# Reading the interface between a minibinder and CheW

The target is CheW from Bacillota, a chemotaxis protein that couples chemoreceptors to the kinase CheA. The site is a patch of strands rich in valine and isoleucine, bordered by loops bearing several charged side chains. A 92-residue helical minibinder lies across it.

Target sequence: MKNNDNQYVIFKLEEEFYGININYVQTIEKMTEITRVPKTESYIKGVINLRGEIVPVIDLRKRFNLGIKEYDKDARIIVNKIEDVLIGFIVDSASEVKDINQEDIDYNIVDDSFSEGFIKGIGKIEDRVIILIDVYKILNMND

Starting binder sequence: RNYTPEERAILDEIAQQRIIDNVIMLAENGVSEDFNRGIKEAYRRLRRGELSDEEARRFLEDNGFDVEGFSSRFLKQQIRVLAAFALLMPRR

Modelled complex:
């Protein structure tokens, strides 16, 4: 019986690689028209119409307080299903799924001042460092 | 009543825009703790098949959302997207 606990969707923000456990990912979409919802946090871009379903989307660069970049052709919306709700994460690119063995993940962040509160751990695969994301911390679900 | 495919598409667009308008209203009003609890419970019941259309409509109308004439499909969609926004927004 195979589960997907070791598989991650790999995406980029700026020059860094990030990973979301594939069990949260429903689909990855090209950028589409976003309807703005005013008076929300700056990282909440609005909603998209995903084949008849209205889905909120957030800009992960803004959520992580990273630099501003206009969306180019590589930008993607990673549509996550979390507690059966759909939420899109806008990222600079996303095209890979990788296995990351548990032994290659460092869950113990030595200096908590460098934990952005969204980081689950640090994985290493090949010669890349992958910042593994805690999707619940992104969404304030750990009240 | 049988609508043409074009007529059904227009009716669906109108309902979807009203769903978006209700989300905008939530964002303008903010997410209270009472609403956060209520929408999470309504959504939990929806997932379990334990929320009737009448209960969904009453919950939404009691919280100030305009859902007059929504079909079962659009009532459910309204609950889902409001629940998603409650997860994203800070509480007031």
């Amino acid at each position: 019986m195979k589960n997907n606990d070791n598989q991650y969707v790999i995406f980029k923000l700026e020059e860094e690689f990030y990973g979301i456990n594939i069990n949260y990912v429903q689909t990855i979409e090209k950028m589409t028209e976003i309807t703005r919802v005013p008076k929300t946090e700056s990282y909440i871009k609005g909603v998209i119409n995903l084949r008849g379903e209205i889905v909120p989307v957030i800009d992960l660069r803004k959520r992580f307080n990273l630099g501003i970049k206009e969306y180019d052709k590589d930008a993607r919306i990673i549509v996550n299903k979390i507690e059966d709700v759909l939420i899109g994460f806008i990222v600079d690119s996303a095209s890979e799924v990788k296995d990351i063995n548990q032994e290659d993940i460092d869950y113990n962040i030595v200096d908590d001042s460098f934990s952005e509160g969204f980081i689950k751990g640090i994985g290493k695969i090949e010669d890349r460092v992958i910042i593994l994301i805690d999707v619940y911390k992104i969404l304030n679900m750990n009240d | 009543r049988n609508y043409t495919p074009e007529e059904r598409a227009i009716l669906d667009e109108i309902a979807q825009q009203r769903i978006i308008d209700n989300v905008i209203m939530l964002a303008e009003n903010g997410v209270s703790e009472d609403f956060n609890r209520g929408i999470k419970e309504a959504y939990r019941r929806l997932r379990r098949g334990e929320l009737s259309d009448e209960e969904a409509r009453r919950f939404l109308e009691d919280n100030g959302f305009d859902v007059e004439g929504f079909s079962s499909r659009f009532l459910k969609q309204q609950i889902r997207v409001l629940a998603a926004f409650a997860l994203l927004m800070p509480r007031r």

Every verdict on binding here comes from a prediction, as does every structure, and nothing is measured. Each variant is compared with the parent, meaning the best design up to that point.

## Where helices 1 and 4 meet the target

The first variant changes the binder's valine 23 to alanine, an edit predicted to be neutral. In helix 1, Val23 rests against target Val37, whereas the shorter alanine has no lasting contact. That small hydrophobic contact appears dispensable, but removing it brings no gain, so the parent stays.

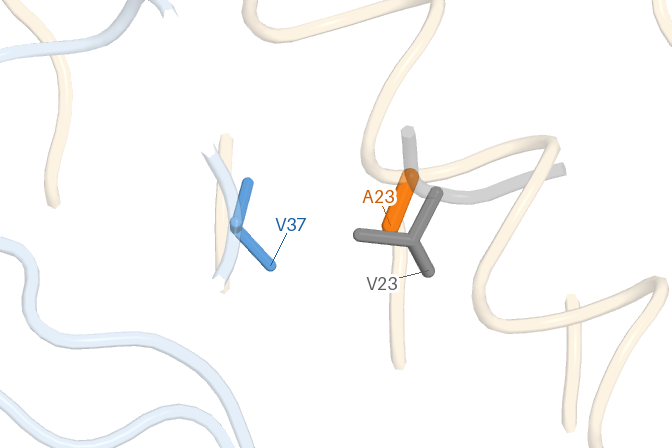
Valine 23 to alanine beside target Val37, with the old side chain gray, the new one orange and the target blue. Dashes in these pictures mark polar contacts in a single prediction; the text counts only contacts that most of the models share.

Changing leucine 88 to threonine in helix 4 gives a poorer predicted binder. Leu88 sits among target Ile44, Ile58 and Ile87. Threonine keeps these neighbors and adds a backbone hydrogen bond to target Tyr43, but a small, partly polar side chain probably suits such oily surroundings less well. Leucine is retained.

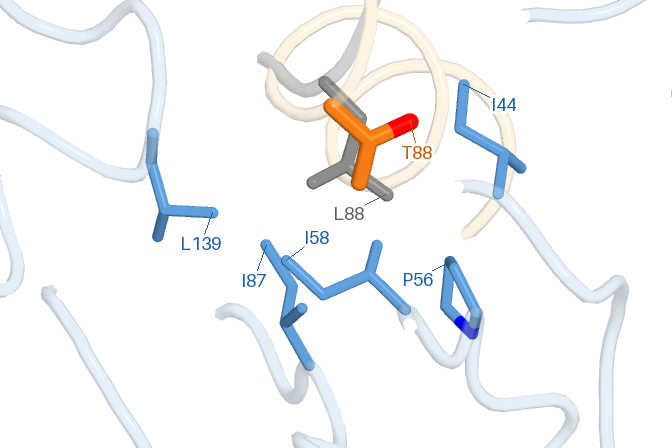
Leucine 88 to threonine among target Ile44, Pro56, Ile58, Ile87 and Leu139.

With alanine 83 to glycine, the modelled interface is about as good as before. Neither residue makes steady contact with the target from this spot on helix 4, which may explain the indifference. The edit is not carried forward.

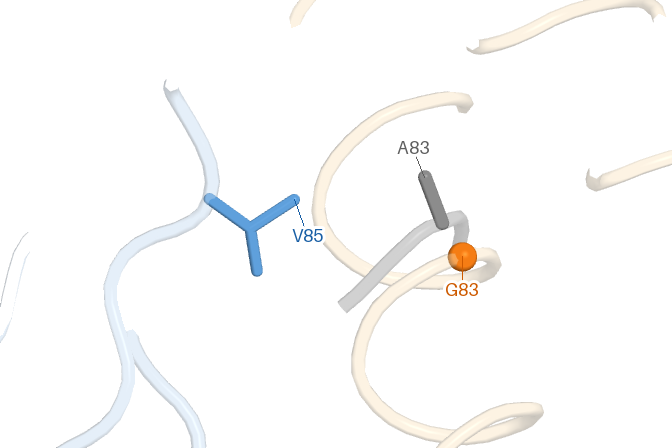
Alanine 83 to glycine near target Val85.

The next variant combines glutamine 77 to leucine, valine 81 to phenylalanine and proline 90 to lysine, and it underperforms badly in silico. Leucine cannot make Gln77's hydrogen bond to the backbone of target Gly52. Also in helix 4, the bulky Phe81 keeps target Ile54 but trades Pro56 for Val47, while Lys90, in the tail, gains a backbone hydrogen bond to target Glu41. Binder Gln16 loses its hydrogen bonds too. No single edit can be blamed, and the set is dropped.

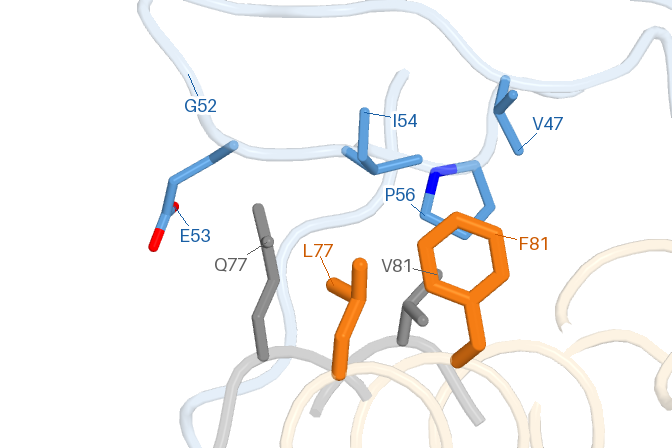
Valine 81 to phenylalanine and glutamine 77 to leucine, with target Val47, Gly52, Glu53, Ile54 and Pro56.

Valine 23 to proline makes little computed difference, and the parent stands. Proline only grazes target Val37. Along helix 1, Gln16 loses its hydrogen bonds, while Ala27 and Glu28 reach target Thr40 and Lys39. Proline usually strains a helix, but here the gains may offset the losses.

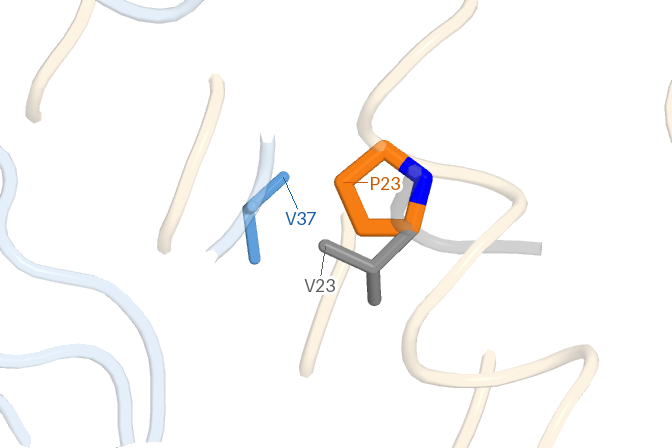
Valine 23 to proline beside target Val37.

On changing alanine 84 to proline, the modelled interface deteriorates sharply. Ala84 nestles against target Pro56 and Ile87, and proline exchanges the latter for target Val85. Binder Gln16 and Gln77 both lose their hydrogen bonds to target Gly52. Lacking a backbone NH, proline plausibly distorts helix 4 where it crosses the strands. Alanine stays.

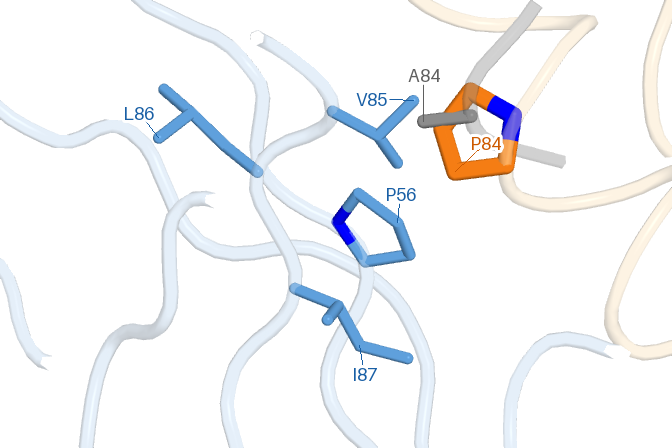
Alanine 84 to proline, with target Pro56, Val85, Leu86 and Ile87.

## The tail and the target loop beside it

Proline 90 to lysine, now on its own, is predicted to be beneficial. Pro90 simply leans on target Glu41, whereas lysine also makes a backbone hydrogen bond to it. Freeing the backbone from proline's ring may be what helps, even though binder Arg91 gives up its salt bridge with target Asp143. This variant becomes the parent, and it suggests that the earlier triple edit suffered from the changes at 77, 81 or both.

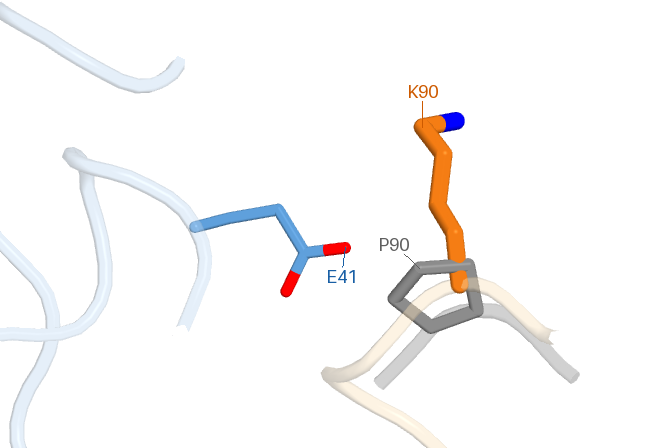
Proline 90 to lysine beside target Glu41.

Next door, methionine 89 to leucine is computed to be unfavorable and is set aside. Both side chains lie against target Thr40, so the local contact does not explain the result. Farther off, binder Gln16 and Ile19 lose touch with target Ile54.

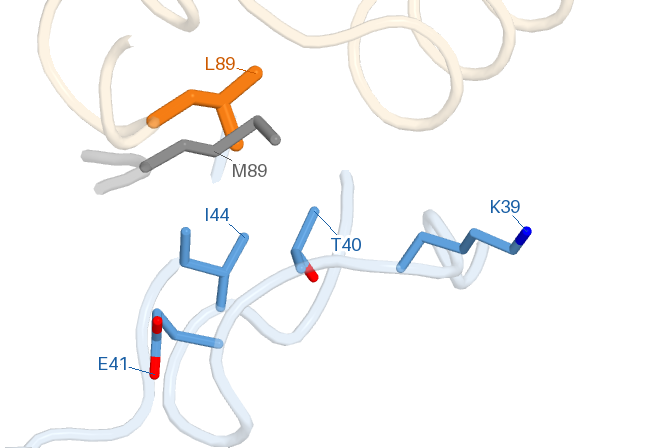
Methionine 89 to leucine, with target Lys39, Thr40, Glu41 and Ile44.

## The hydrophobic patch and its border

Isoleucine 20 to arginine is predicted to be strongly deleterious. From helix 1, Ile20 covers target Val47 and Ile54. Arginine keeps the first but leaves the second, reaching target Thr35 instead. A long, charged side chain is probably a poor substitute for a compact, branched one here, and Ile20 remains.

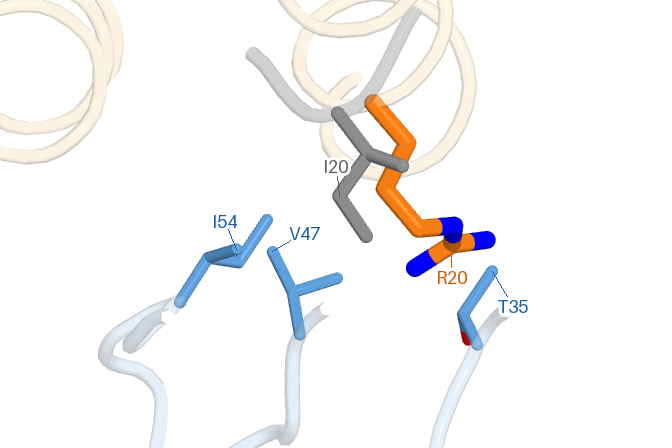
Isoleucine 20 to arginine, with target Thr35, Val47 and Ile54.

One helical turn along, isoleucine 24 to valine underperforms in silico. Ile24 spans target Val37 and Pro38, but valine, a carbon smaller, reaches only the proline. The extra reach seems to matter, and the parent keeps isoleucine.

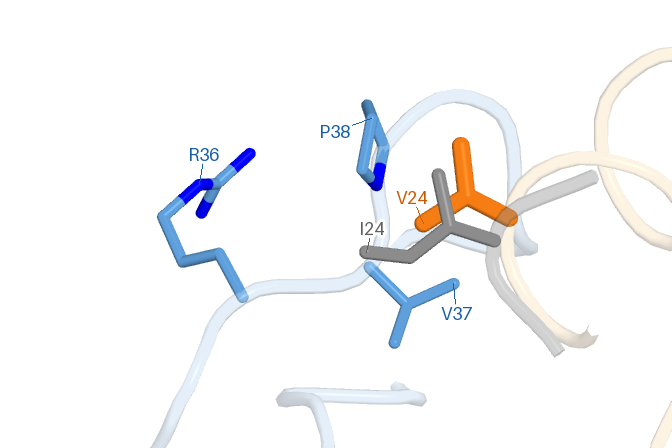
Isoleucine 24 to valine beside target Arg36, Val37 and Pro38.

Together, glutamine 16 to serine, glutamine 77 to arginine and leucine 88 to methionine yield a poorer predicted binder. The short serine loses Gln16's hydrogen bond to target Asn49. Arg77 bonds to the target backbone at Gly52, where this parent's Gln77 uses Ile54. Met88 swaps target Ile58 for Pro56 and loses a backbone hydrogen bond to target Tyr43. Any of these could contribute, and none is kept.

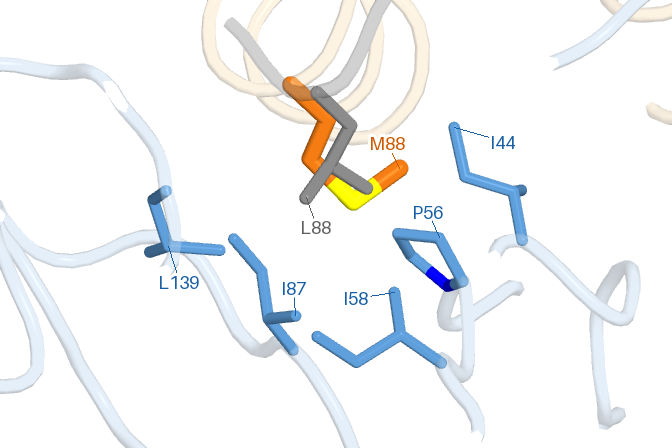
Leucine 88 to methionine among target Ile44, Pro56, Ile58, Ile87 and Leu139.

Isoleucine 20 to methionine is computed to be highly unfavorable and is also discarded. Methionine still meets target Val47 and Ile54, although binder Ile24 slips off target Val37. Taken with the arginine result, this suggests that position 20 depends on isoleucine's shape, and that hydrophobicity alone is not enough.

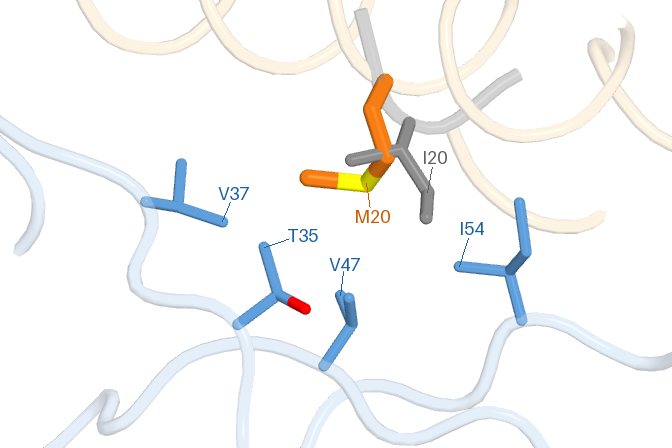
Isoleucine 20 to methionine, with target Thr35, Val37, Val47 and Ile54.

Valine 23 to phenylalanine produces a far poorer predicted binder. The ring extends past target Val37 to Val47 and Pro56, yet binder Gln16 and Gln77 lose their hold on target Ile54. Since alanine and proline are tolerated here, the likely problem is bulk that displaces neighboring contacts. Val23 stays.

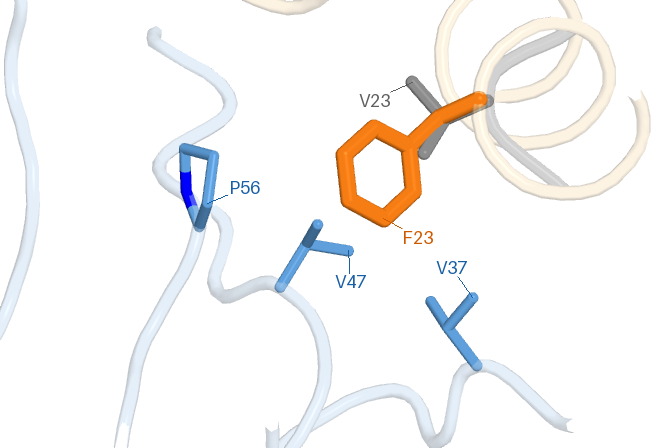
Valine 23 to phenylalanine, with target Val37, Val47 and Pro56.

## The acidic loop, its adjoining strand and the tail

With the binder's tyrosine 43 changed to histidine, the modelled interface improves. In this parent, Tyr43 of helix 2 hydrogen-bonds to the backbone of target Glu83 and Val85. Histidine keeps the first bond and still rests on Val85, while binder Arg47 and Arg80 settle against target Asp84. The smaller ring may let this acidic loop fit more snugly, although Arg47 loses a salt bridge with target Glu83. His43 is carried forward.

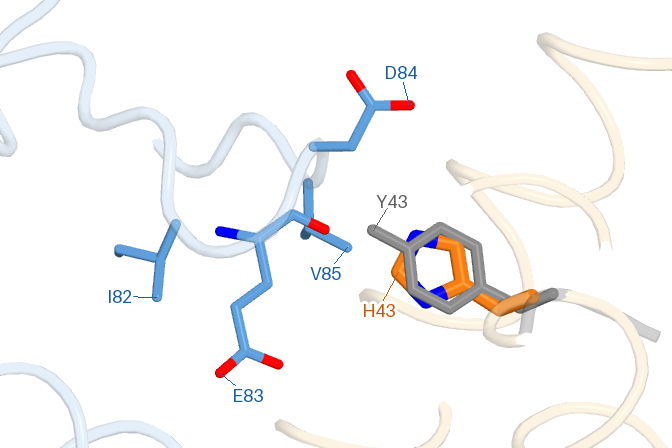
Tyrosine 43 to histidine, with target Ile82, Glu83, Asp84 and Val85.

A variant joining alanine 83 to lysine, alanine 84 to valine and lysine 90 to proline outperforms the parent in silico and replaces it. Lys83 brushes target Val85. Val84 keeps target Pro56 and shifts from Ile87 to Val85, as proline did, but with its backbone NH intact. Pro90 gives up the backbone hydrogen bond to target Glu41, and binder Arg47 regains its salt bridge. Fuller packing around target Val85 may explain the gain, but the edits cannot be credited separately.

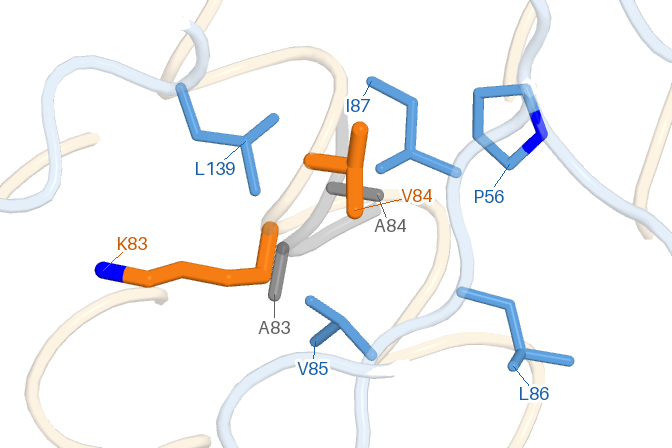
Alanine 84 to valine and alanine 83 to lysine, with target Pro56, Val85, Leu86, Ile87 and Leu139.

On this parent, methionine 89 to leucine is predicted to be neutral and is not adopted. Met89 only skims target Thr40 and Ile44. Leucine sits more firmly on Thr40, but binder Leu88 loses its backbone hydrogen bond to target Tyr43. The same edit was unfavorable earlier, so its computed effect depends on the surrounding sequence.

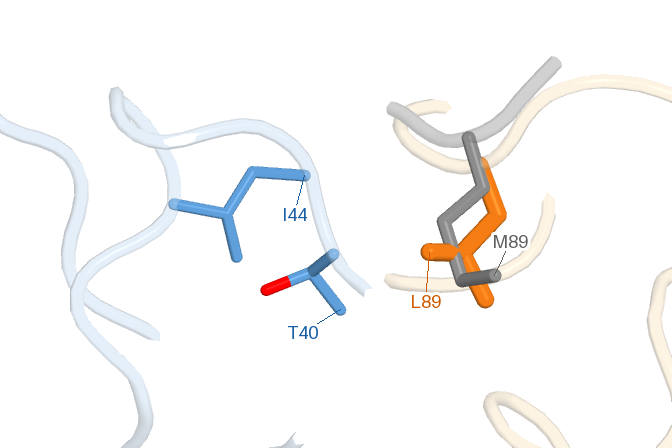
Methionine 89 to leucine beside target Thr40 and Ile44.

## The interface as a whole

The best design carries His43, Lys83 and Val84, with position 90 back to its original proline. It is a far better predicted binder than the start, and its interface is modelled with confidence.

Final binder sequence: RNYTPEERAILDEIAQQRIIDNVIMLAENGVSEDFNRGIKEAHRRLRRGELSDEEARRFLEDNGFDVEGFSSRFLKQQIRVLKVFALLMPRR

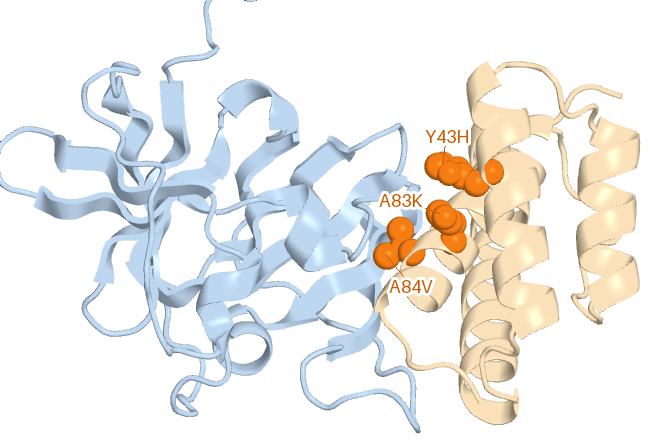
The final complex, with the target pale blue, the binder pale orange and the side chains that differ from the start as orange spheres.

The predictions favor a closely fitted hydrophobic center. On helix 1, that means isoleucine at 20 over target Val47 and Ile54, isoleucine at 24 against target Val37 and Pro38, and a small residue at 23. On helix 4, the nonpolar Val81, Val84, Phe85 and Leu88 cover the patch around target Ile44, Ile54, Pro56 and Val85, though Phe85 itself is never varied.

Around that center, the favored design places polar side chains. Binder Gln16 and Gln77 hydrogen-bond to target Asn49 and the nearby backbone, while binder His43, Arg47 and Arg80 engage the acidic loop at target Glu83 and Asp84. The predictions argue against long, flexible side chains at binder position 20, a large ring at 23, a shorter side chain at 24, proline at 84 and a small polar residue at 88.